# A nanobody against the helical face of a DUF2294 protein

An arginine, long and positively charged, stands out among the small and aliphatic residues on one helical face of our target, a DUF2294 domain-containing protein from Actinomycetota. The binder is a 119-residue nanobody. None of these designs has been made or assayed, so every structure and binding effect here is a prediction.

Target sequence: MAIADGPLDGEALLSAITDAMIGLHERYYHRPPVTAKCQLMGDDLLACVLGSVYTDVEKTLIEIERAPIVQDNRNAFQRAMEGRFISAVETLSGRAVVLFISSHNIGPDLEVELFFFADPP

Starting nanobody: QVQLQESGGGLVQAGGSLRLSCAASGSIEDFDSLGWYRQAPGKLRELVAAIIDGSITFYADSVKGRFTISRDNAKNTVYLQMNSLKAEDTAVYYCNAANYEGGRKLDYWGQGTQVTVSS

Folding the sequences together gives this model.
């Protein structure tokens, strides 16, 4: 999907960011999320919800009641990935991100990425 | 500190092709994004193409199918292959590389190279 000049319009921007989130997950977890949806809330908050993100190894750890290991690993990896997520969003949107919040849930299997933009132009 | 230098611009007839090169003074392998932007007189600078995380590519609608971004990590060089050029592609083209480290954006720009498409 081609990216329009300057800030993308709402639908094109959301599609490009969704594709980037999927691609980054596939590259670094070797498994894309099964579902992904991004939405701009107001002028300044981009929310991305990713579903079915856990690998088979992580699912096994959850099944044997070692979910805290999965949680710690995901938290550490999300911190390592922060720059990549932020760079993708800034490049595609043309807007600065002033705060990034990432969270994940063990059951149901969901991950949330929140990007707070600097003041609108 | 990385320095970027564009080359390969010039005058070309509509329907022709050019390949822009962006030589970096250091490694480009670990940048979060690499991109080409352009700015025509009296217009805002616009994203033309980007490589996110080394492999995820994006293109502006106006250039999709005609332009291809690529890189050669061994030569620390980013390319923009421009085919089927149109007059509206006339602009100064800028190379960009960016990282985000420890809450700080590291953002590097080249000086620009002029592309002029004549009919």
């Amino acid at each position: 999907m081609a990216i329009a000049d300057g800030p993308l319009d709402g639908e094109a921007l959301l599609s490009a960011i969704t594709d980037a989130m999927i691609g980054l997950h596939e590259r670094y977890y070797h498994r894309p999320p099964v579902t992904a949806k991004c939405q701009l809330m107001g002028d300044d908050l981009l929310a991305c919800v990713l579903g079915s993100v856990y690998t088979d190894v992580e699912k096994t750890l959850i099944e044997i009641e070692r979910a805290p290991i999965v949680q710690d690993n995901r938290n550490a990896f999300q911190r390592a990935m922060e720059g990549r997520f932020i760079s993708a969003v800034e490049t595609l949107s043309g807007r600065a991100v002033v705060l990034f919040i990432s969270s994940h849930n063990i059951g149901p299997d969901l991950e949330v990425e929140l990007f707070f933009f600097a003041d609108p132009p | 500190q990385v320095q970027l230098q564009e080359s390969g611009g010039g005058l070309v007839q509509a329907g022709g092709s050019l390949r822009l090169s962006c030589a970096a003074s250091g490694s480009i392998e670990d940048f979060d994004s690499l991109g080409w932007y352009r700015q025509a007189p009296g217009k805002l600078r616009e994203l033309v193409a980007a490589i996110i995380d080394g492999s995820i590519t994006f293109y502006a609608d106006s250039v999709k199918g005609r332009f291809t971004i690529s890189r050669d990590n061994a030569k620390n060089t980013v390319y923009l292959q421009m085919n089927s050029l149109k007059a509206e592609d006339t602009a100064v083209y800028y190379c960009n590389a960016a990282n985000y480290e420890g809450g700080r954006k590291l953002d590097y720009w080249g000086q620009g190279t002029q592309v002029t498409v004549s009919s």

Numbering runs sequentially along each chain and follows no antibody scheme. The site comprises the target helix running through A16 and R27, a second helix running through E82 and L92, and nearby loops. Each variant is built on, and compared with, the best design so far, which I call the template.

## CDR2 and CDR1 against the helices

We begin with I52F in the binder's CDR2. The starting nanobody cannot be placed reliably on the target, so I52 has no contacts to assign. One would expect the I52F variant to bind far more tightly, and it becomes the template. F52 lies against the target's A88, T91 and L92. These short or aliphatic side chains probably offer a hydrophobic floor that a broad ring covers well.

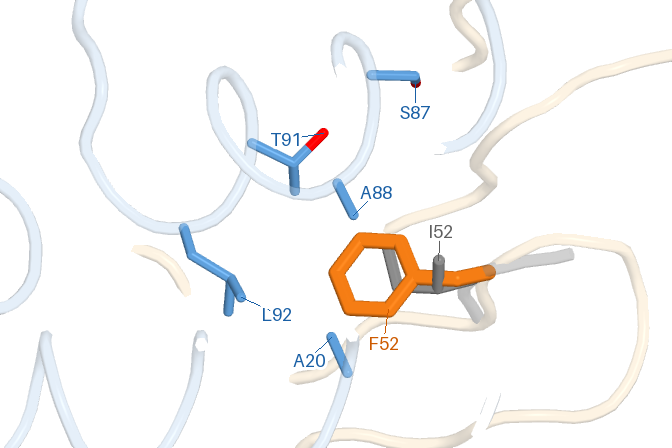
I52F near target A20, S87, A88, T91 and L92, with the old side chain gray, the new one orange and target residues blue. Each close-up shows one of several predicted models, with close polar atoms joined by dashes; the discussion ignores those that don't recur across predictions.

The next variant pairs F52V with I56E, also in CDR2, where the isoleucine rests on the target's G23 and L24. With these mutations, the predicted interaction is badly undermined. No dependable binding geometry remains. Shrinking the ring and putting a charge against a nonpolar patch could each do harm, and we cannot separate them.

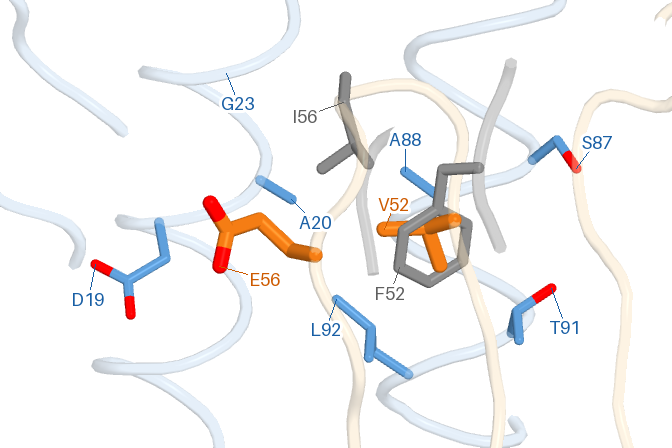
F52V and I56E with target D19, A20, G23, S87, A88, T91 and L92.

S33R changes a CDR1 serine that hydrogen-bonds to the target's S87 and T91. The predicted consequence is greatly weakened binding. The model can no longer settle on a placement, and I infer that there is too little room for arginine so close to the helix.

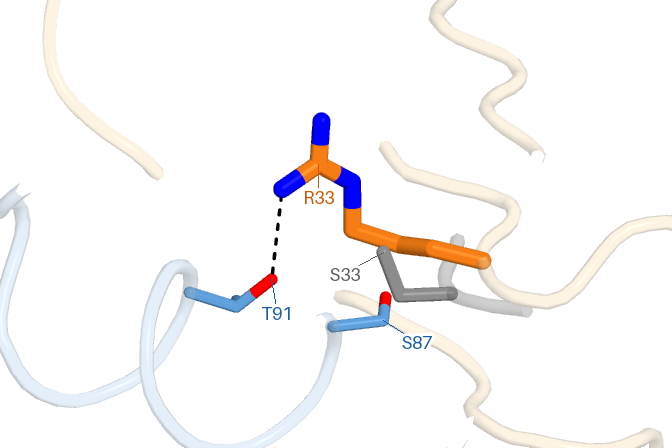
S33R beside target S87 and T91.

I56Y puts an aromatic ring in place of the isoleucine on target G23 and L24. The computed takeaway is that binding deteriorates sharply. The tyrosine lies on the target's D19 and A20 instead, while binder S55 gains contact with R27 and binder D53 loses L24. The ring seems too large for the original spot and may displace the loop.

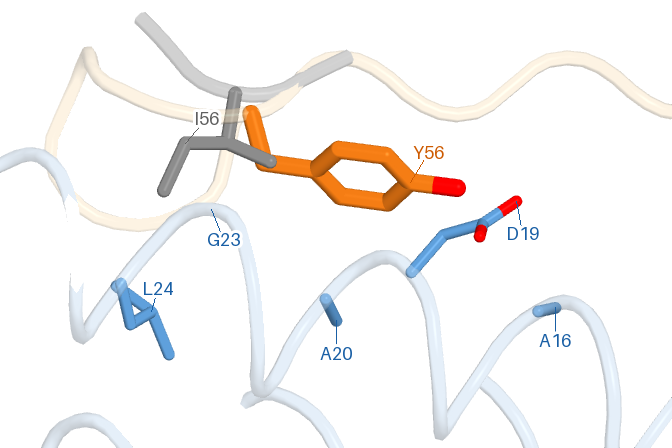
I56Y with target A16, D19, A20, G23 and L24.

Now F52I comes with D53A. F52 covers target A88, T91 and L92. Binder D53 contacts L24, forms salt bridges with R27 and R84, and hydrogen-bonds to Y28 and, through the backbone, to R27. With both mutations in place, the binder plausibly binds worse, as modelled. I52 reaches only A88, A53 keeps only L24, and the binder's framework L47 leaves L92. Hydrophobic coverage and charge pairing go together, so neither can be blamed alone.

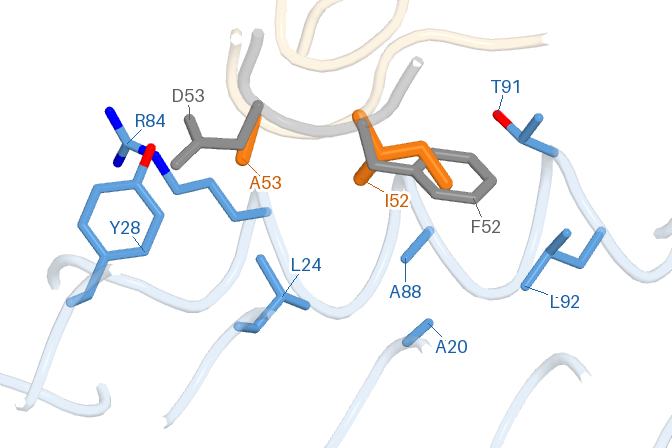
F52I and D53A with target A20, L24, Y28, R84, A88, T91 and L92.

I56V trims one carbon from the side chain on target G23 and L24. We would expect this variant to bind more tightly, and it becomes the template, carrying F52 and V56. Valine touches the same residues, so the contacts do not explain the gain. A compact side chain may simply sit more comfortably here, which would also fit the tyrosine result.

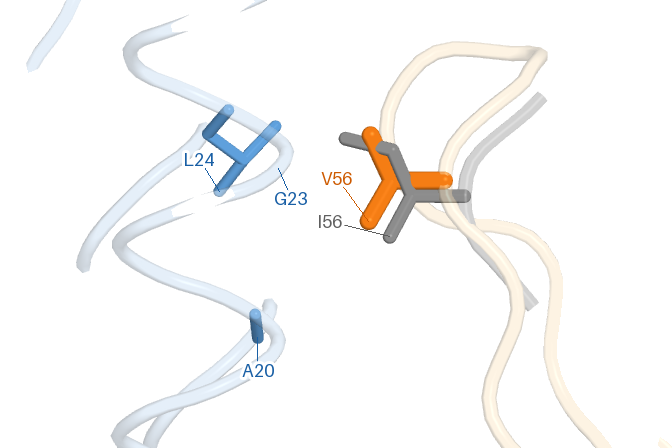
I56V against target A20, G23 and L24.

## The aromatic contacts and their neighbours

F52Y and D53E each extend a CDR2 side chain. In this template F52 touches target A20 as well as A88, T91 and L92, while D53 pairs with R27 and R84 and hydrogen-bonds to Y28. Together the mutations severely undermine the modelled interaction. The binder's position becomes uncertain. A hydroxyl may be unwelcome on the hydrophobic floor, or glutamate may overshoot the arginines.

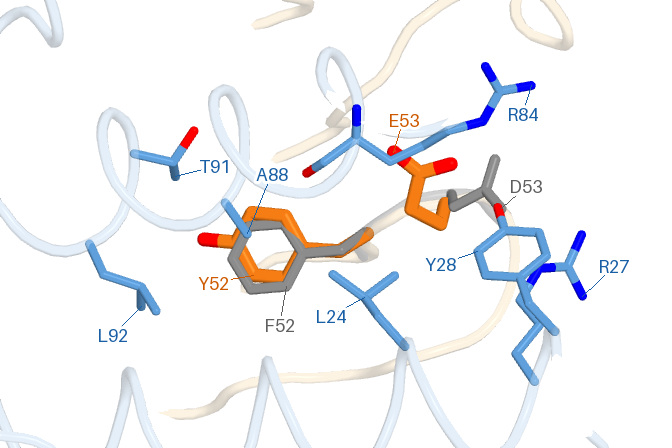
F52Y and D53E, with the variant laid onto the earlier design's pose, near target L24, R27, Y28, R84, A88, T91 and L92.

F52Y appears again with A98D, replacing the same phenylalanine and a CDR3 alanine that only grazes target S87. The expected consequence is much weaker binding. Again there is no trustworthy arrangement of the complex. Tyrosine is common to both variants, which makes me suspect its hydroxyl, but it is never tried alone, and a charge at 98 could be costly too.

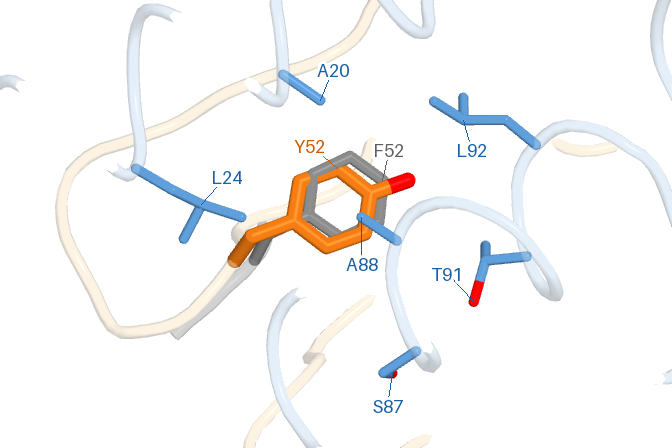
F52Y with target A20, L24, S87, A88, T91 and L92.

F58P and Y100Q remove two other rings. F58, at the end of CDR2, contacts the target's L8, A16 and L92, and Y100 in CDR3 lies over G83 and I86. Here the prediction is that binding deteriorates drastically. The nanobody has no well-defined docking position. Either loss of packing might account for that, and proline could also distort the binder's strand.

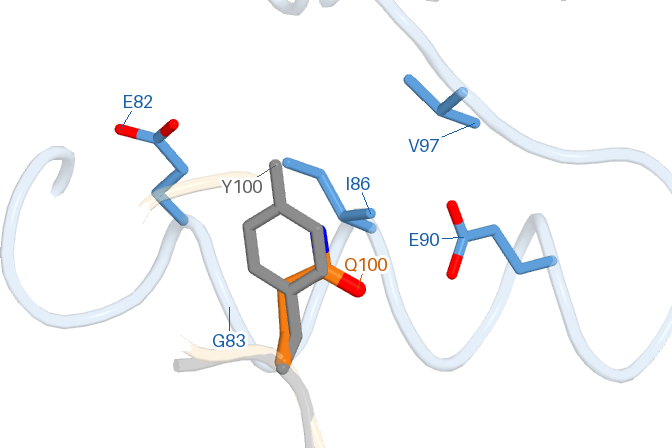
Y100Q with target E82, G83, I86, E90 and V97.

## Around the target's arginines

D32N neutralizes a CDR1 aspartate lying against target R84 and S87, while G54Q adds a side chain at a CDR2 position with no consistent target contact. With this pair, the binder plausibly binds better in the model, and both mutations join F52 and V56 in the template. N32 keeps the same neighbours and Q54 now leans on R27, although binder S33 loses its hydrogen bond to S87. The added packing could help, as could the neutral amide, but this variant cannot apportion the credit.

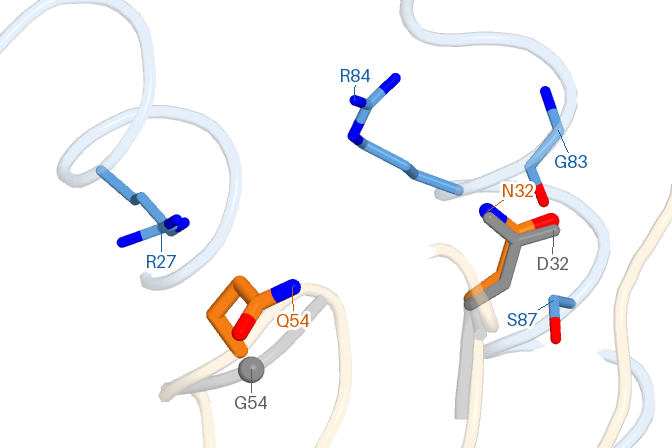
D32N and G54Q with target R27, G83, R84 and S87.

S55D places an acid where a CDR2 serine just brushes target R27. One would expect this variant to bind about as tightly as the template, which stays unchanged. D55 does contact R27 and forms a salt bridge with it. Perhaps the cost of shedding water cancels the gain, particularly as binder D53 already pairs with that arginine.

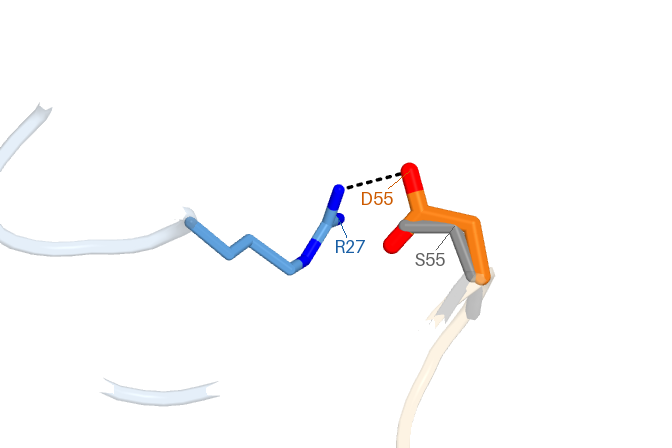
S55D beside target R27.

Next S55D is combined with N32D, which restores the acid where asparagine contacts target R84 and S87. The computed interaction is undermined by this pair. D55 again bridges to R27, D32 adds contact with G83, and binder S33 regains its hydrogen bond to S87. Since S55D alone makes little difference, N32D is the likelier cause, at least in this background. D32 forms no salt bridge with R84, so its charge may be poorly compensated.

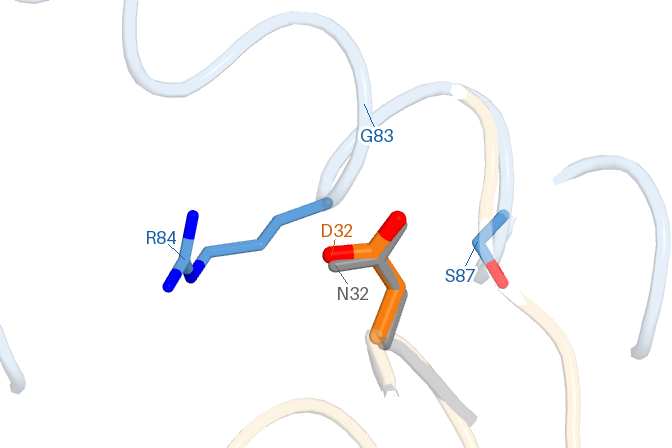
N32D with target G83, R84 and S87.

## Along the helix from G83 to L92

S33V removes the binder hydroxyl that hydrogen-bonds to target T91. The predicted consequence is essentially preserved binding, and the template keeps serine. Valine nestles against S87 and T91, and binder N32 gains a hydrogen bond to the G83 backbone. The serine's bond thus looks replaceable, provided the side chain stays small.

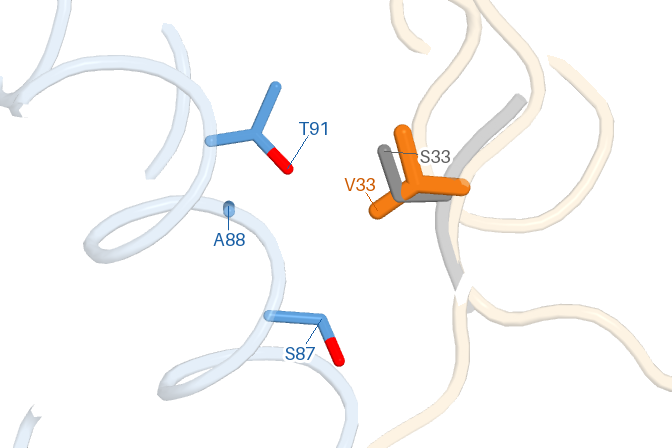
S33V with target S87, A88 and T91.

S33H and Y100R replace that serine on T91 and the tyrosine that now covers target G83, I86 and E90. The modelled takeaway is a large deterioration in binding. Yet H33 hydrogen-bonds to S87, and R100 touches I86, forms a salt bridge with E90 and hydrogen-bonds to the V97 backbone. Position 100 loses G83, however, and the binder's framework K43 and L44 both leave target D5. Crowding at 33 or loss of the flat ring at 100 may shift the whole nanobody, outweighing the new polar bonds.

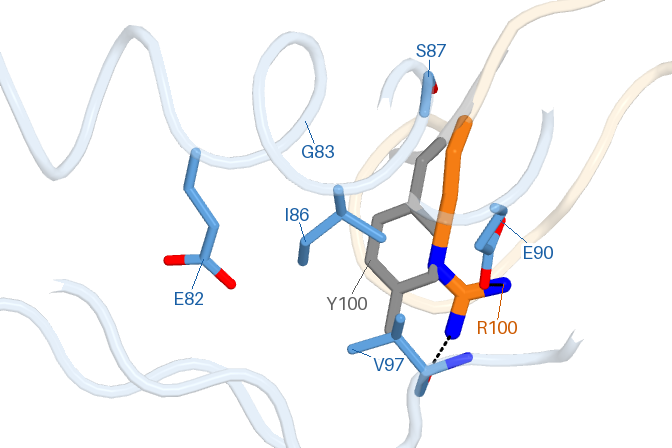
Y100R with target E82, G83, I86, S87, E90 and V97.

S33T keeps the hydroxyl that bonds to target T91 and adds a methyl group. With threonine in place, the binder plausibly binds about the same by prediction, so the template stands. T33 hydrogen-bonds to S87 and rests against T91, while binder L44 loses contact with D5. Like valine, threonine seems small enough to be accommodated without offering a net gain.

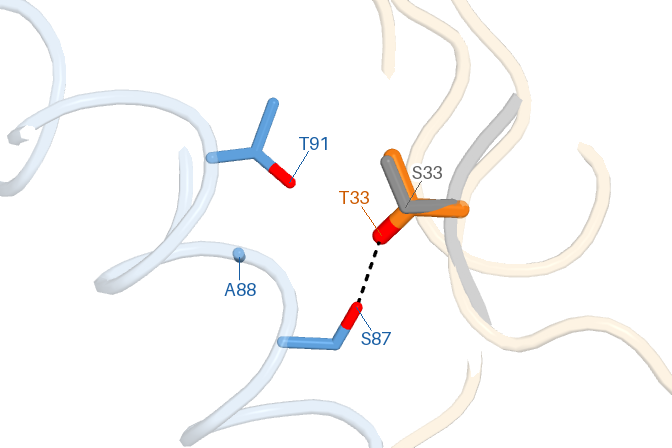
S33T with target S87, A88 and T91.

F52L and F58Y alter the ring on target A20, A88, T91 and L92 and the ring on L8, A16 and L92. We would expect this variant to bind far more weakly than the template. L52 keeps its contacts apart from A20, Y58 keeps all of its partners, and binder K105 even gains a salt bridge with E90. Such modest changes hardly explain so large a drop. Leucine may cover the floor less fully, or the new hydroxyl may be poorly placed among nonpolar residues.

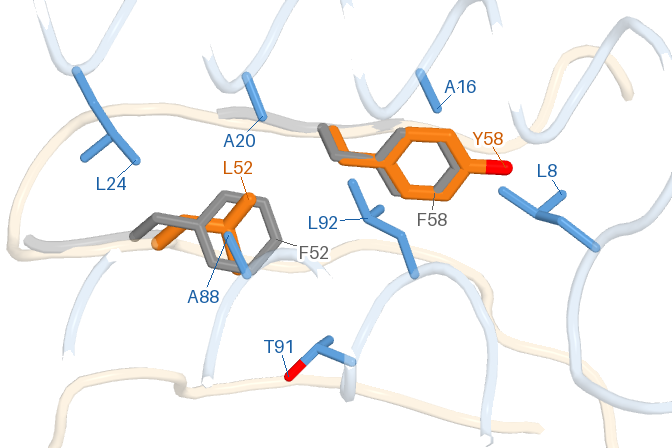
F52L and F58Y with target L8, A16, A20, L24, A88, T91 and L92.

## The assembled interface

The best design carries D32N, I52F, G54Q and I56V. It is predicted to bind far better than the starting nanobody, and its interface is modelled with confidence.

Final nanobody: QVQLQESGGGLVQAGGSLRLSCAASGSIEDFNSLGWYRQAPGKLRELVAAIFDQSVTFYADSVKGRFTISRDNAKNTVYLQMNSLKAEDTAVYYCNAANYEGGRKLDYWGQGTQVTVSS

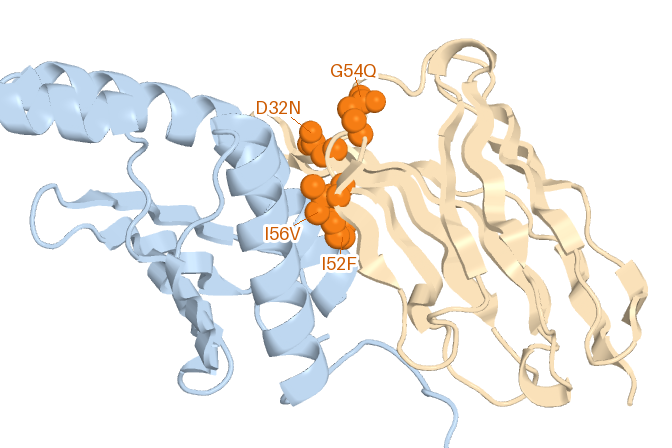
The whole final complex, with the target pale blue, the binder pale orange and the side chains that differ from the start as orange spheres.

The predictions favor a hydrophobic centre, above all phenylalanine at binder position 52 over the target's A20, A88, T91 and L92. Around it, a compact valine at 56 suits G23 and L24, F58 covers L8, A16 and L92, and Y100 lies on G83, I86 and E90. The rings at 58 and 100 look worth keeping, though they are changed only alongside other mutations. The framework contributes too, with L47 on T91 and L92, and K43 and L44 at the loop around D5.

At the polar edge, the favored arrangement has binder D53 pairing with the target's R27 and R84, Q54 against R27, and a neutral asparagine at 32. Position 33 accepts a small residue, whether serine, threonine or valine.

The predictions argue against bulk at 33 or 56, against restoring the acid at 32, and against replacing F52, although every replacement of it comes with a second mutation. They also give no reason to chase extra salt bridges, since those added at R27 and E90 never come with better predicted binding.